# Shaping a nanobody against a Methanoregulaceae response regulator

A phenylalanine on one helix of the target, with more aromatic rings beside it, gives this binding site an oily character. The target is a response regulator from Methanoregulaceae, possibly a single domain of it, and the binder is a nanobody of 113 residues. Every structure and binding outcome here is a computed prediction, and none has been measured.

Target sequence: MALILIVEDNETIADSLSFFVKNFARYNTLVANSAEVAYDTLRKGVIPDLIILDIRLPGMDGIDFLSKIHRDTRLKKIKVIIHSSLPVDKVREDLEKRNIFIHHILEKPSSPGDLIATIQEALKENRKE

Starting nanobody: QVQLVESGGGLVQPGRSLRLSCAASGYISDDNAMAWYRQAPGKQRELVASIYLKDMTGYADSVKGRFTISRDNGKNTVYLQMNSLKPEDTAVYYCNVEMQDYWGQGTQVTVSS

In silico complex, binder last:
Amino acid sequence: MALILIVEDNETIADSLSFFVKNFARYNTLVANSAEVAYDTLRKGVIPDLIILDIRLPGMDGIDFLSKIHRDTRLKKIKVIIHSSLPVDKVREDLEKRNIFIHHILEKPSSPGDLIATIQEALKENRKE
Amino acid sequence: QVQLVESGGGLVQPGRSLRLSCAASGYISDDNAMAWYRQAPGKQRELVASIYLKDMTGYADSVKGRFTISRDNGKNTVYLQMNSLKPEDTAVYYCNVEMQDYWGQGTQVTVSS
């Protein structure tokens, strides 16, 4: 089934997201606790269908990570949901400075129902093509 | 803004049962998910069971079939019914509102012959 990569440095939030997505949305998950680990996972050939990404990460930030995957023809087709403590308009402003558009942005804390619906919406994109 | 109080722990013999309670107070959305975690000495905290809405539940493989998570109607109280307890279930049990980093003091469960 679909594989979801969760990029989140807070271990409690990452574990909760992973458990919830596995048990209630019924997708496979992997967790990366940093953008560096996430990017290394992708470079080694583990290609998820969707990434749930926290923008505010120590080290390589989430926008730098997005820039890297956006420039790679293998990786740029991966669906992305941003899950951020920043307001949606601030996230979009920061992304626009890099010419990046992400359709799905959830502000933390998100409700579980909003998370499920957003995942389902993102995975349906381009499925009929 | 959420306060969590776990109760119902104790010392029991293998094969017996316990029921844990978690009372949550403060601001909780109607669309919440709550979970039980446990931490044995020298080990990492692990997720045990989760409940979303009224009747959507998930369990760790190690407790599936023995533990049941439930919540009372319209209340912010979650229960963990623990049957067929084993020494390996010995831990401090914590409840948590999922996707949030709030923890109570926990309740000790000790399963000893």

Residues are numbered sequentially along each chain, not by an antibody scheme. The phenylalanine is target F20, and its helix also carries S16, L17, F19, N23 and F24. The target's stretch from P109 to I116 forms another side of the site. Each trial makes one swap in the current lead, the best nanobody so far.

## CDR2 and CDR1 on either side of the site

Trial 1 makes the swap G58P in CDR2, where the glycine only grazes target F19, N23 and F24. Grafting G58P onto the current lead is predicted to loosen its grip on the target. No reliable bound arrangement emerges, so there are no new contacts to read. Proline restricts the backbone and removes an amide hydrogen, which may distort this part of CDR2.

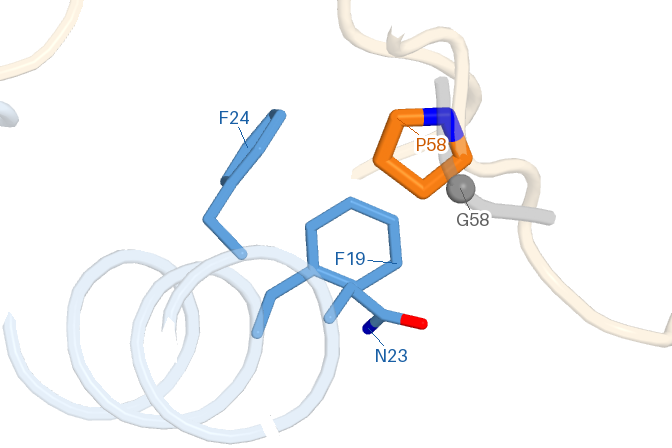
G58P beside target F19, N23 and F24, with the old side chain in gray, the new one in orange and target residues in blue. Only one of the repeated predictions is pictured each time, with dashes for its possible hydrogen bonds; the text goes by what most predictions agree on, which may be fewer bonds.

Trial 2 tries D31N in CDR1. The aspartate rests against target S111 and hydrogen bonds to it and to the backbone of G113. When D31N is applied, contact with the target is expected to weaken. The variant cannot be placed with confidence. Asparagine is nearly the same shape, so the negative charge may be what matters.

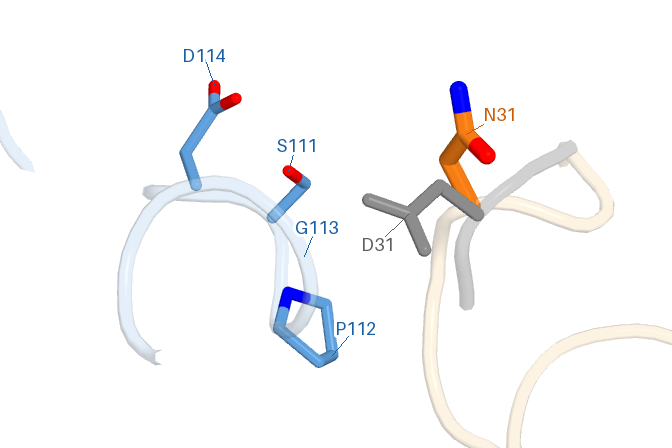
D31N with target S111, P112, G113 and D114.

## CDR3 between the helices

Trial 3 makes M99T. The methionine lies against target L17, P112 and L115, while its backbone hydrogen bonds to S16. As a result of M99T, predicted affinity is lost. The binding geometry becomes uncertain, and a short, branched threonine probably cannot reach that hydrophobic pocket.

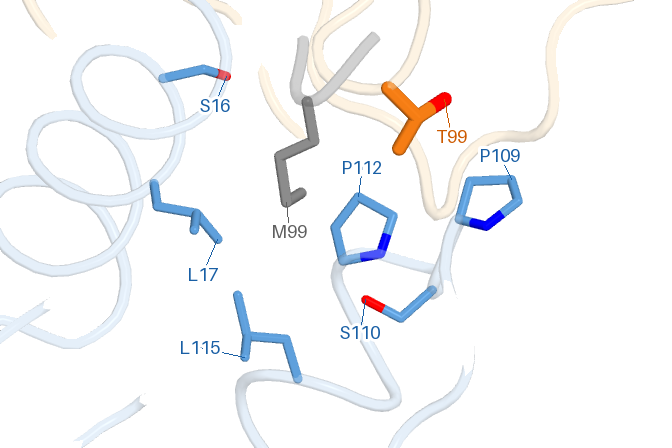
M99T, with the variant laid onto the earlier design's pose, among target S16, L17, P112 and L115.

Trial 4 puts M99F at the same spot, again replacing the methionine that touches target L17, P112 and L115. The computed verdict on this variant is an improved binder. Phenylalanine keeps those contacts and the backbone hydrogen bond, and also presses on target S16 and F20. Its ring likely fills the pocket more completely. M99F joins the current lead.

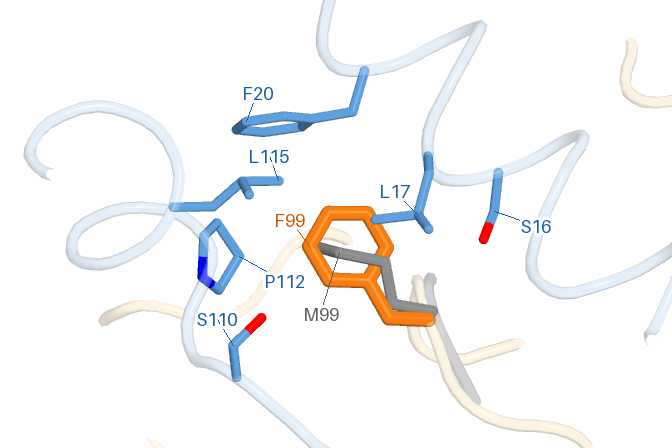
M99F among target S16, L17, F20, P112 and L115.

## The pocket and its surroundings

Trial 5 tests D31M, replacing the aspartate that hydrogen bonds to target S111 and the G113 backbone. D31M is predicted to be strongly unfavorable for binding. No dependable picture of the complex results, but methionine is presumably a poor partner for these polar groups.

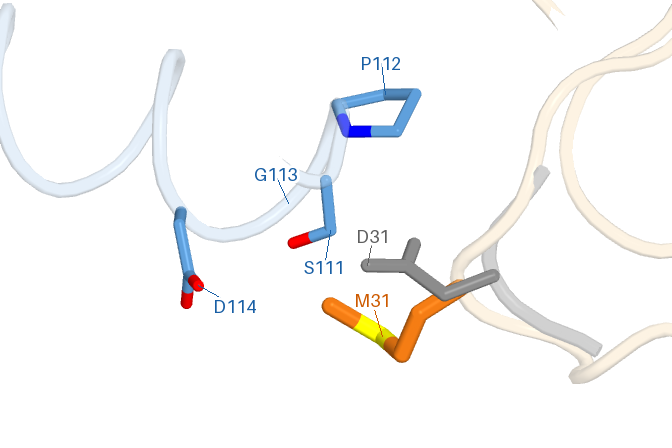
D31M near target S111, P112, G113 and D114.

Trial 6 makes T57D in CDR2, where threonine just brushes target F24. Following T57D, the target is expected to be bound about as well as by the current lead. Aspartate brushes F24 just as lightly, and elsewhere nanobody D31 settles against target S111. Position 57 seems too peripheral for this swap to matter, and T57 stays.

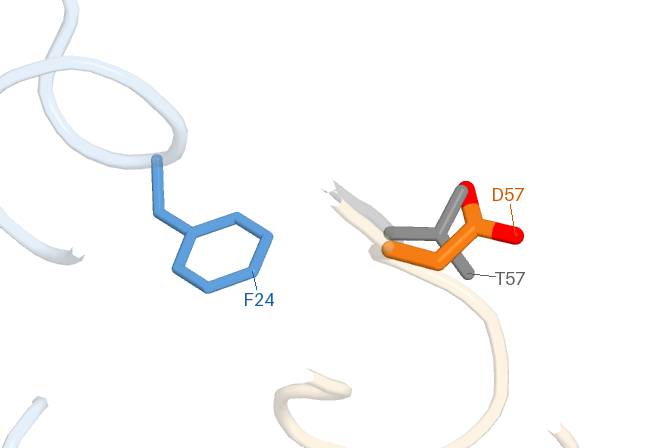
T57D beside target F24.

Trial 7 adds a hydroxyl with F99Y. The phenylalanine sits among target S16, L17, F20, P112 and L115. Grafting F99Y onto the current lead greatly loosens its predicted grip. The variant has no trustworthy placement. A plausible reason is that the hydroxyl needs extra room and a polar partner, which an oily pocket is unlikely to offer.

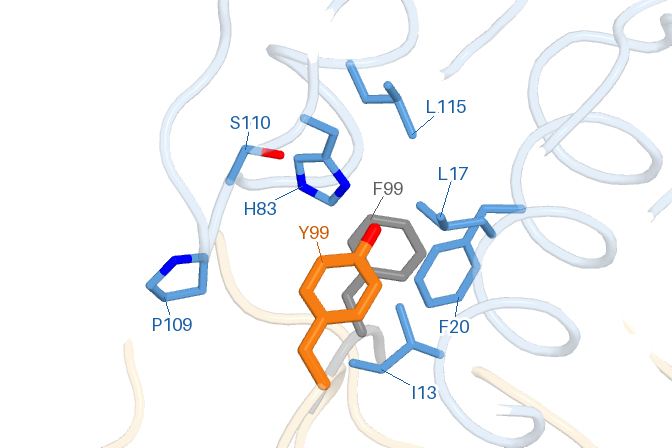
F99Y with target I13, L17, F20, H83, P109, S110 and L115.

Trial 8 makes G58A, at the glycine that skims target F19, N23 and F24. When G58A is applied, modelled contact with the target strengthens. Alanine now packs against these same residues. Its methyl group probably fills a small gap without the backbone constraints of proline. The current lead now carries G58A and M99F.

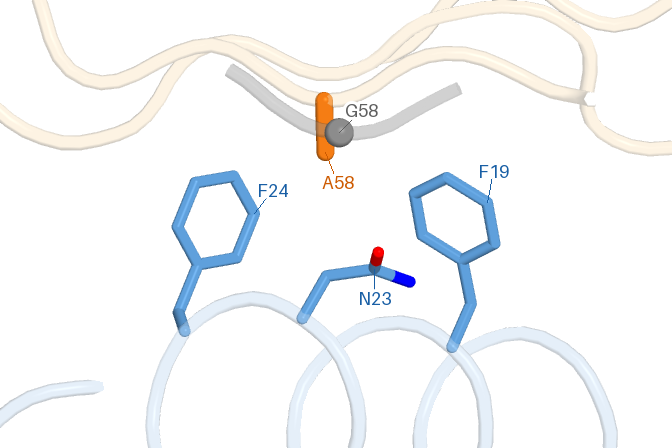
G58A facing target F19, N23 and F24.

Trial 9 reverses a charge in CDR3 with E98R. The glutamate hydrogen bonds to target S16. As a result of E98R, much of the predicted affinity is lost. With no convincing bound structure, contacts cannot say whether arginine's bulk or its charge is responsible.

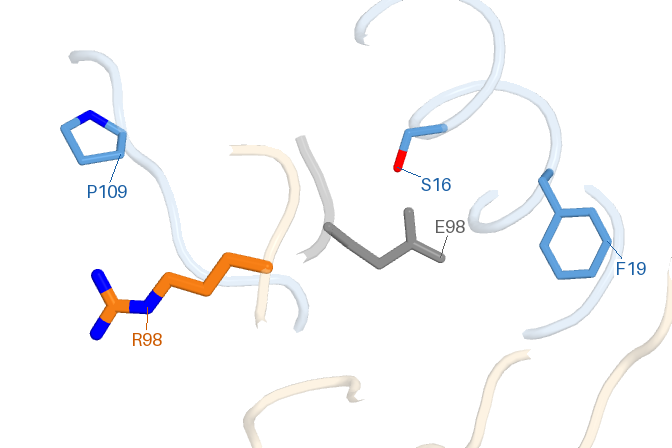
E98R near target S16, F19 and P109.

Trial 10 tries M56K in CDR2, where methionine leans on target F24. The predicted verdict is a roughly equivalent binder. Lysine leans on the same ring, probably using its hydrocarbon stem while its charged tip stays in water. The current lead keeps M56.

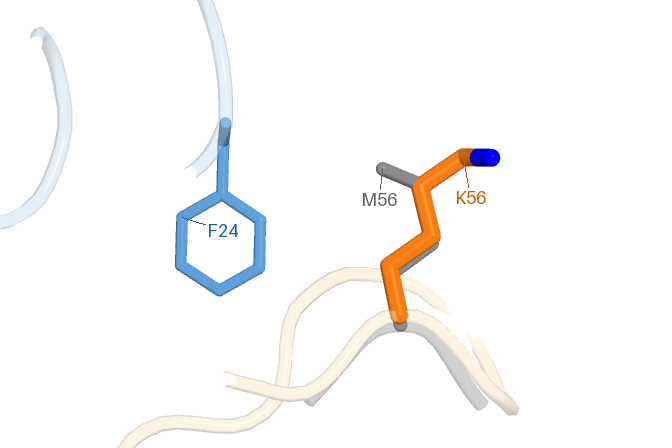
M56K beside target F24.

Trial 11 repeats F99Y, now with A58 in place. The phenylalanine still contacts target S16, L17, F20, P112 and L115. F99Y is again computed to be strongly unfavorable for binding. This time the contacts can be read: tyrosine keeps the backbone hydrogen bond and touches target S16, L17 and L115, but gives up F20 and P112. Nanobody D101 also comes away from target T12. The hydroxyl appears to shift the ring out of its seat, so F99 stays.

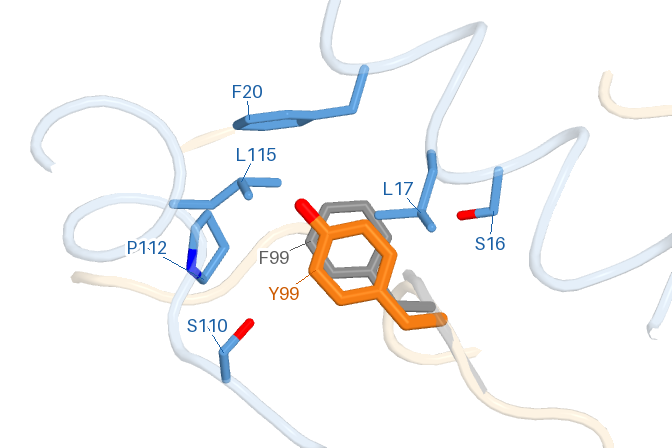
F99Y among target S16, L17, F20, P112 and L115.

## The surface around target F20

Trial 12 makes Y52Q in CDR2. The tyrosine spans both sides of the site, touching target F20, F24, P112 and I116 and hydrogen bonding to the G113 backbone. Following Y52Q, the target is predicted to be bound far worse than by the current lead. The nanobody's position becomes uncertain. Glutamine can form hydrogen bonds, but likely cannot replace the ring's broad surface.

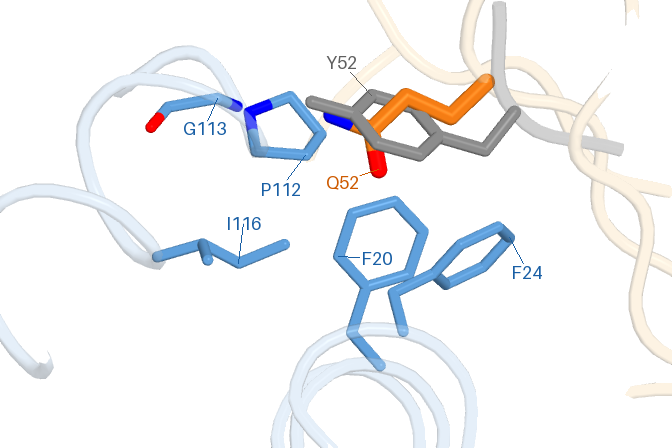
Y52Q with target F20, F24, P112, G113 and I116.

Trial 13 tests D31I. In the current lead, the aspartate has only glancing contact with target S111, P112 and G113. Grafting on D31I is predicted to loosen the grip sharply. Isoleucine finds no lasting contact. Nanobody A33 leaves target F20, and both E98 and the F99 backbone lose their hydrogen bonds to target S16, although E98 now touches target P112. The aspartate's own light contacts do not explain so large an effect, so it may help set the shape of CDR1 or the angle of approach.

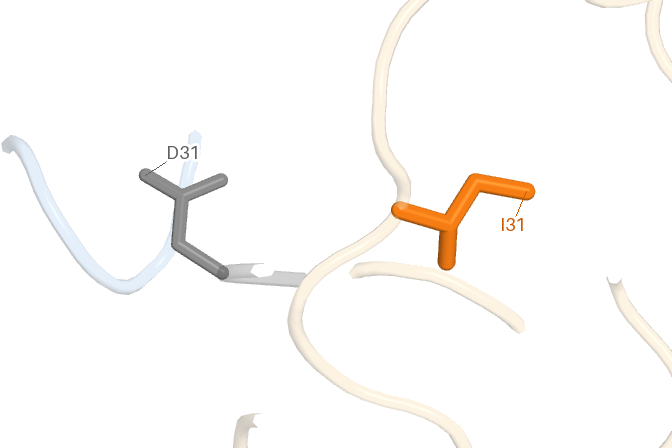
D31I, with the old binder laid onto the new pose and no target residue close enough to draw.

Trial 14 makes A33I in CDR1, where alanine rests on target F20. When A33I is applied, contact with the target is expected to weaken. Isoleucine keeps F20 and reaches target P112, but nanobody Y52 loses target I116 and nanobody D101 loses target T12. The extra bulk may prop the surfaces apart, showing why a local gain must be weighed against the whole interface.

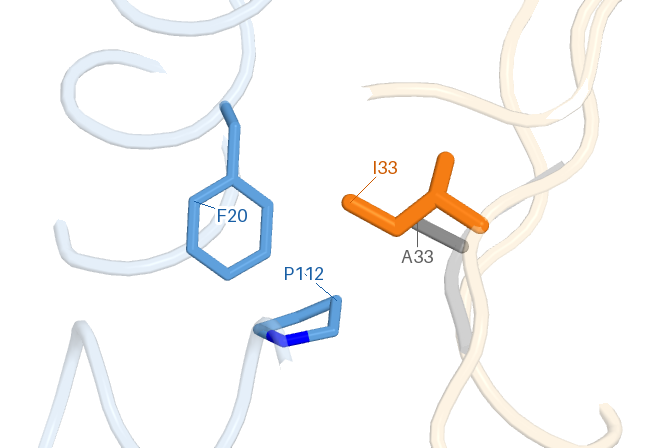
A33I beside target F20 and P112.

Trial 15 tries A58L, enlarging the alanine that fits against target F19, N23 and F24. As a result of A58L, computed affinity falls steeply. No reliable complex emerges. Taken with glycine, alanine and proline, this suggests a space that suits a methyl group on an ordinary backbone and little more.

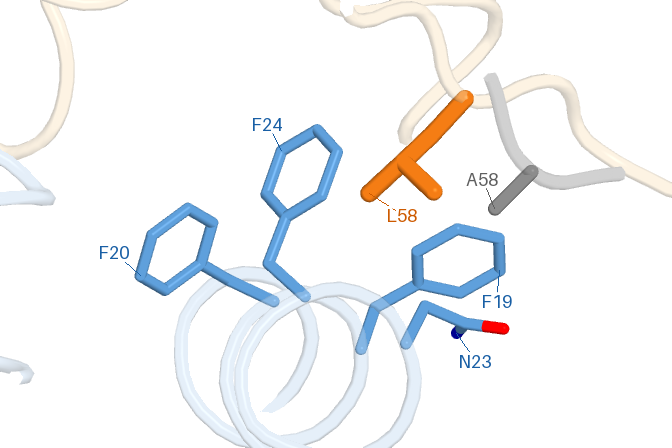
A58L facing target F19, F20, N23 and F24.

Trial 16 makes Y52M, replacing the ring that covers target F20, F24, P112 and I116. Y52M is predicted to be highly unfavorable for binding. The bound geometry is unresolved. Hydrophobicity alone seems insufficient here, as flexible methionine offers neither a flat ring nor a hydroxyl.

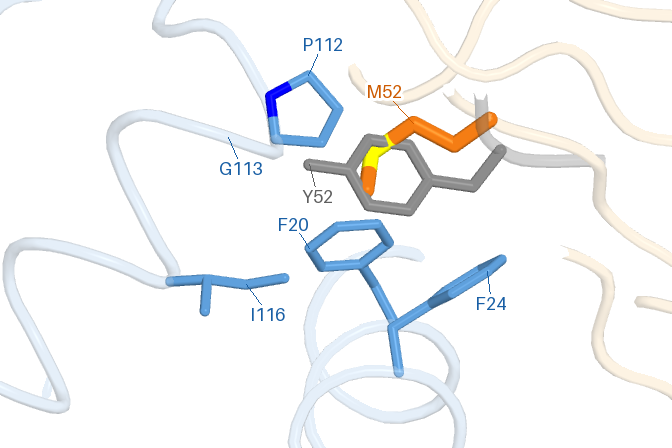
Y52M with target F20, F24, P112, G113 and I116.

Trial 17 tests Y52T at the same tyrosine, which pairs that packing with a hydrogen bond to the target's G113 backbone. Following Y52T, the target is expected to be bound much less well than by the current lead. This variant cannot be confidently placed either. Threonine has a hydroxyl but is probably too short to bridge the site, and Y52 stays.

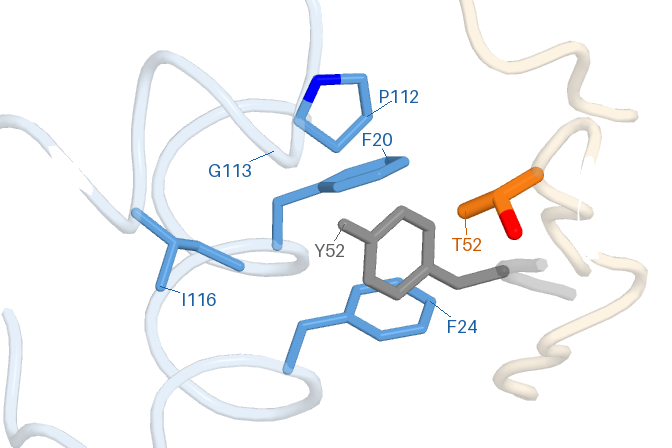
Y52T near target F20, F24, P112, G113 and I116.

Trial 18 makes E98M, removing the glutamate that hydrogen bonds to target S16. Grafting E98M onto the current lead improves its predicted grip. Methionine lies against target S16 and F20, although nanobody F99 loses its backbone hydrogen bond to S16 and nanobody D101 parts from target T12. A neutral, flexible chain probably suits this oily neighborhood better than charged glutamate or arginine, enough to outweigh the lost bonds. E98M is kept.

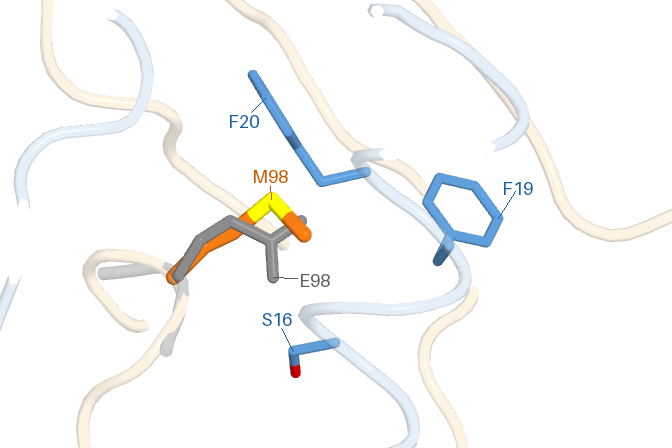
E98M beside target S16, F19 and F20.

## The whole interface

The best design combines G58A, E98M and M99F. It is predicted to bind far better than the starting nanobody, with moderate confidence in the modelled interface.

Final nanobody: QVQLVESGGGLVQPGRSLRLSCAASGYISDDNAMAWYRQAPGKQRELVASIYLKDMTAYADSVKGRFTISRDNGKNTVYLQMNSLKPEDTAVYYCNVMFQDYWGQGTQVTVSS

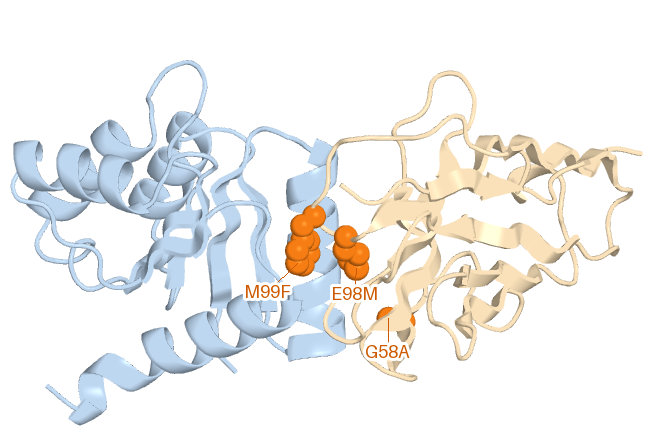
The final complex, with the target in pale blue, the nanobody in pale orange and the side chains changed by G58A, E98M and M99F as orange spheres.

The predictions favor closely fitted hydrophobic side chains around target F20. Nanobody position 99 does best with phenylalanine, reaching target L17, P112 and L115, and position 98 with an uncharged methionine. Position 52 favors tyrosine, bridging from target F20 and F24 to P112 and I116. Positions 33 and 58 favor alanine, while position 31 favors aspartate even though it is not among the final contacts.

Around this core, nanobody L47 and S50 cover target F19, and W103 rests on target T12. Nanobody Y37, Q44 and D101 hydrogen bond to target S16, E11 and N10, respectively, although no trial tests these supporting positions. Lysine at nanobody position 56 and aspartate at 57 are each tolerated without predicted gain.

In the binder, the predictions argue against threonine or tyrosine at 99, arginine at 98, losing the ring at 52 and replacing the aspartate at 31. They also disfavor proline at 58 and bulky branched side chains at 33 or 58, where a methyl group appears to be enough.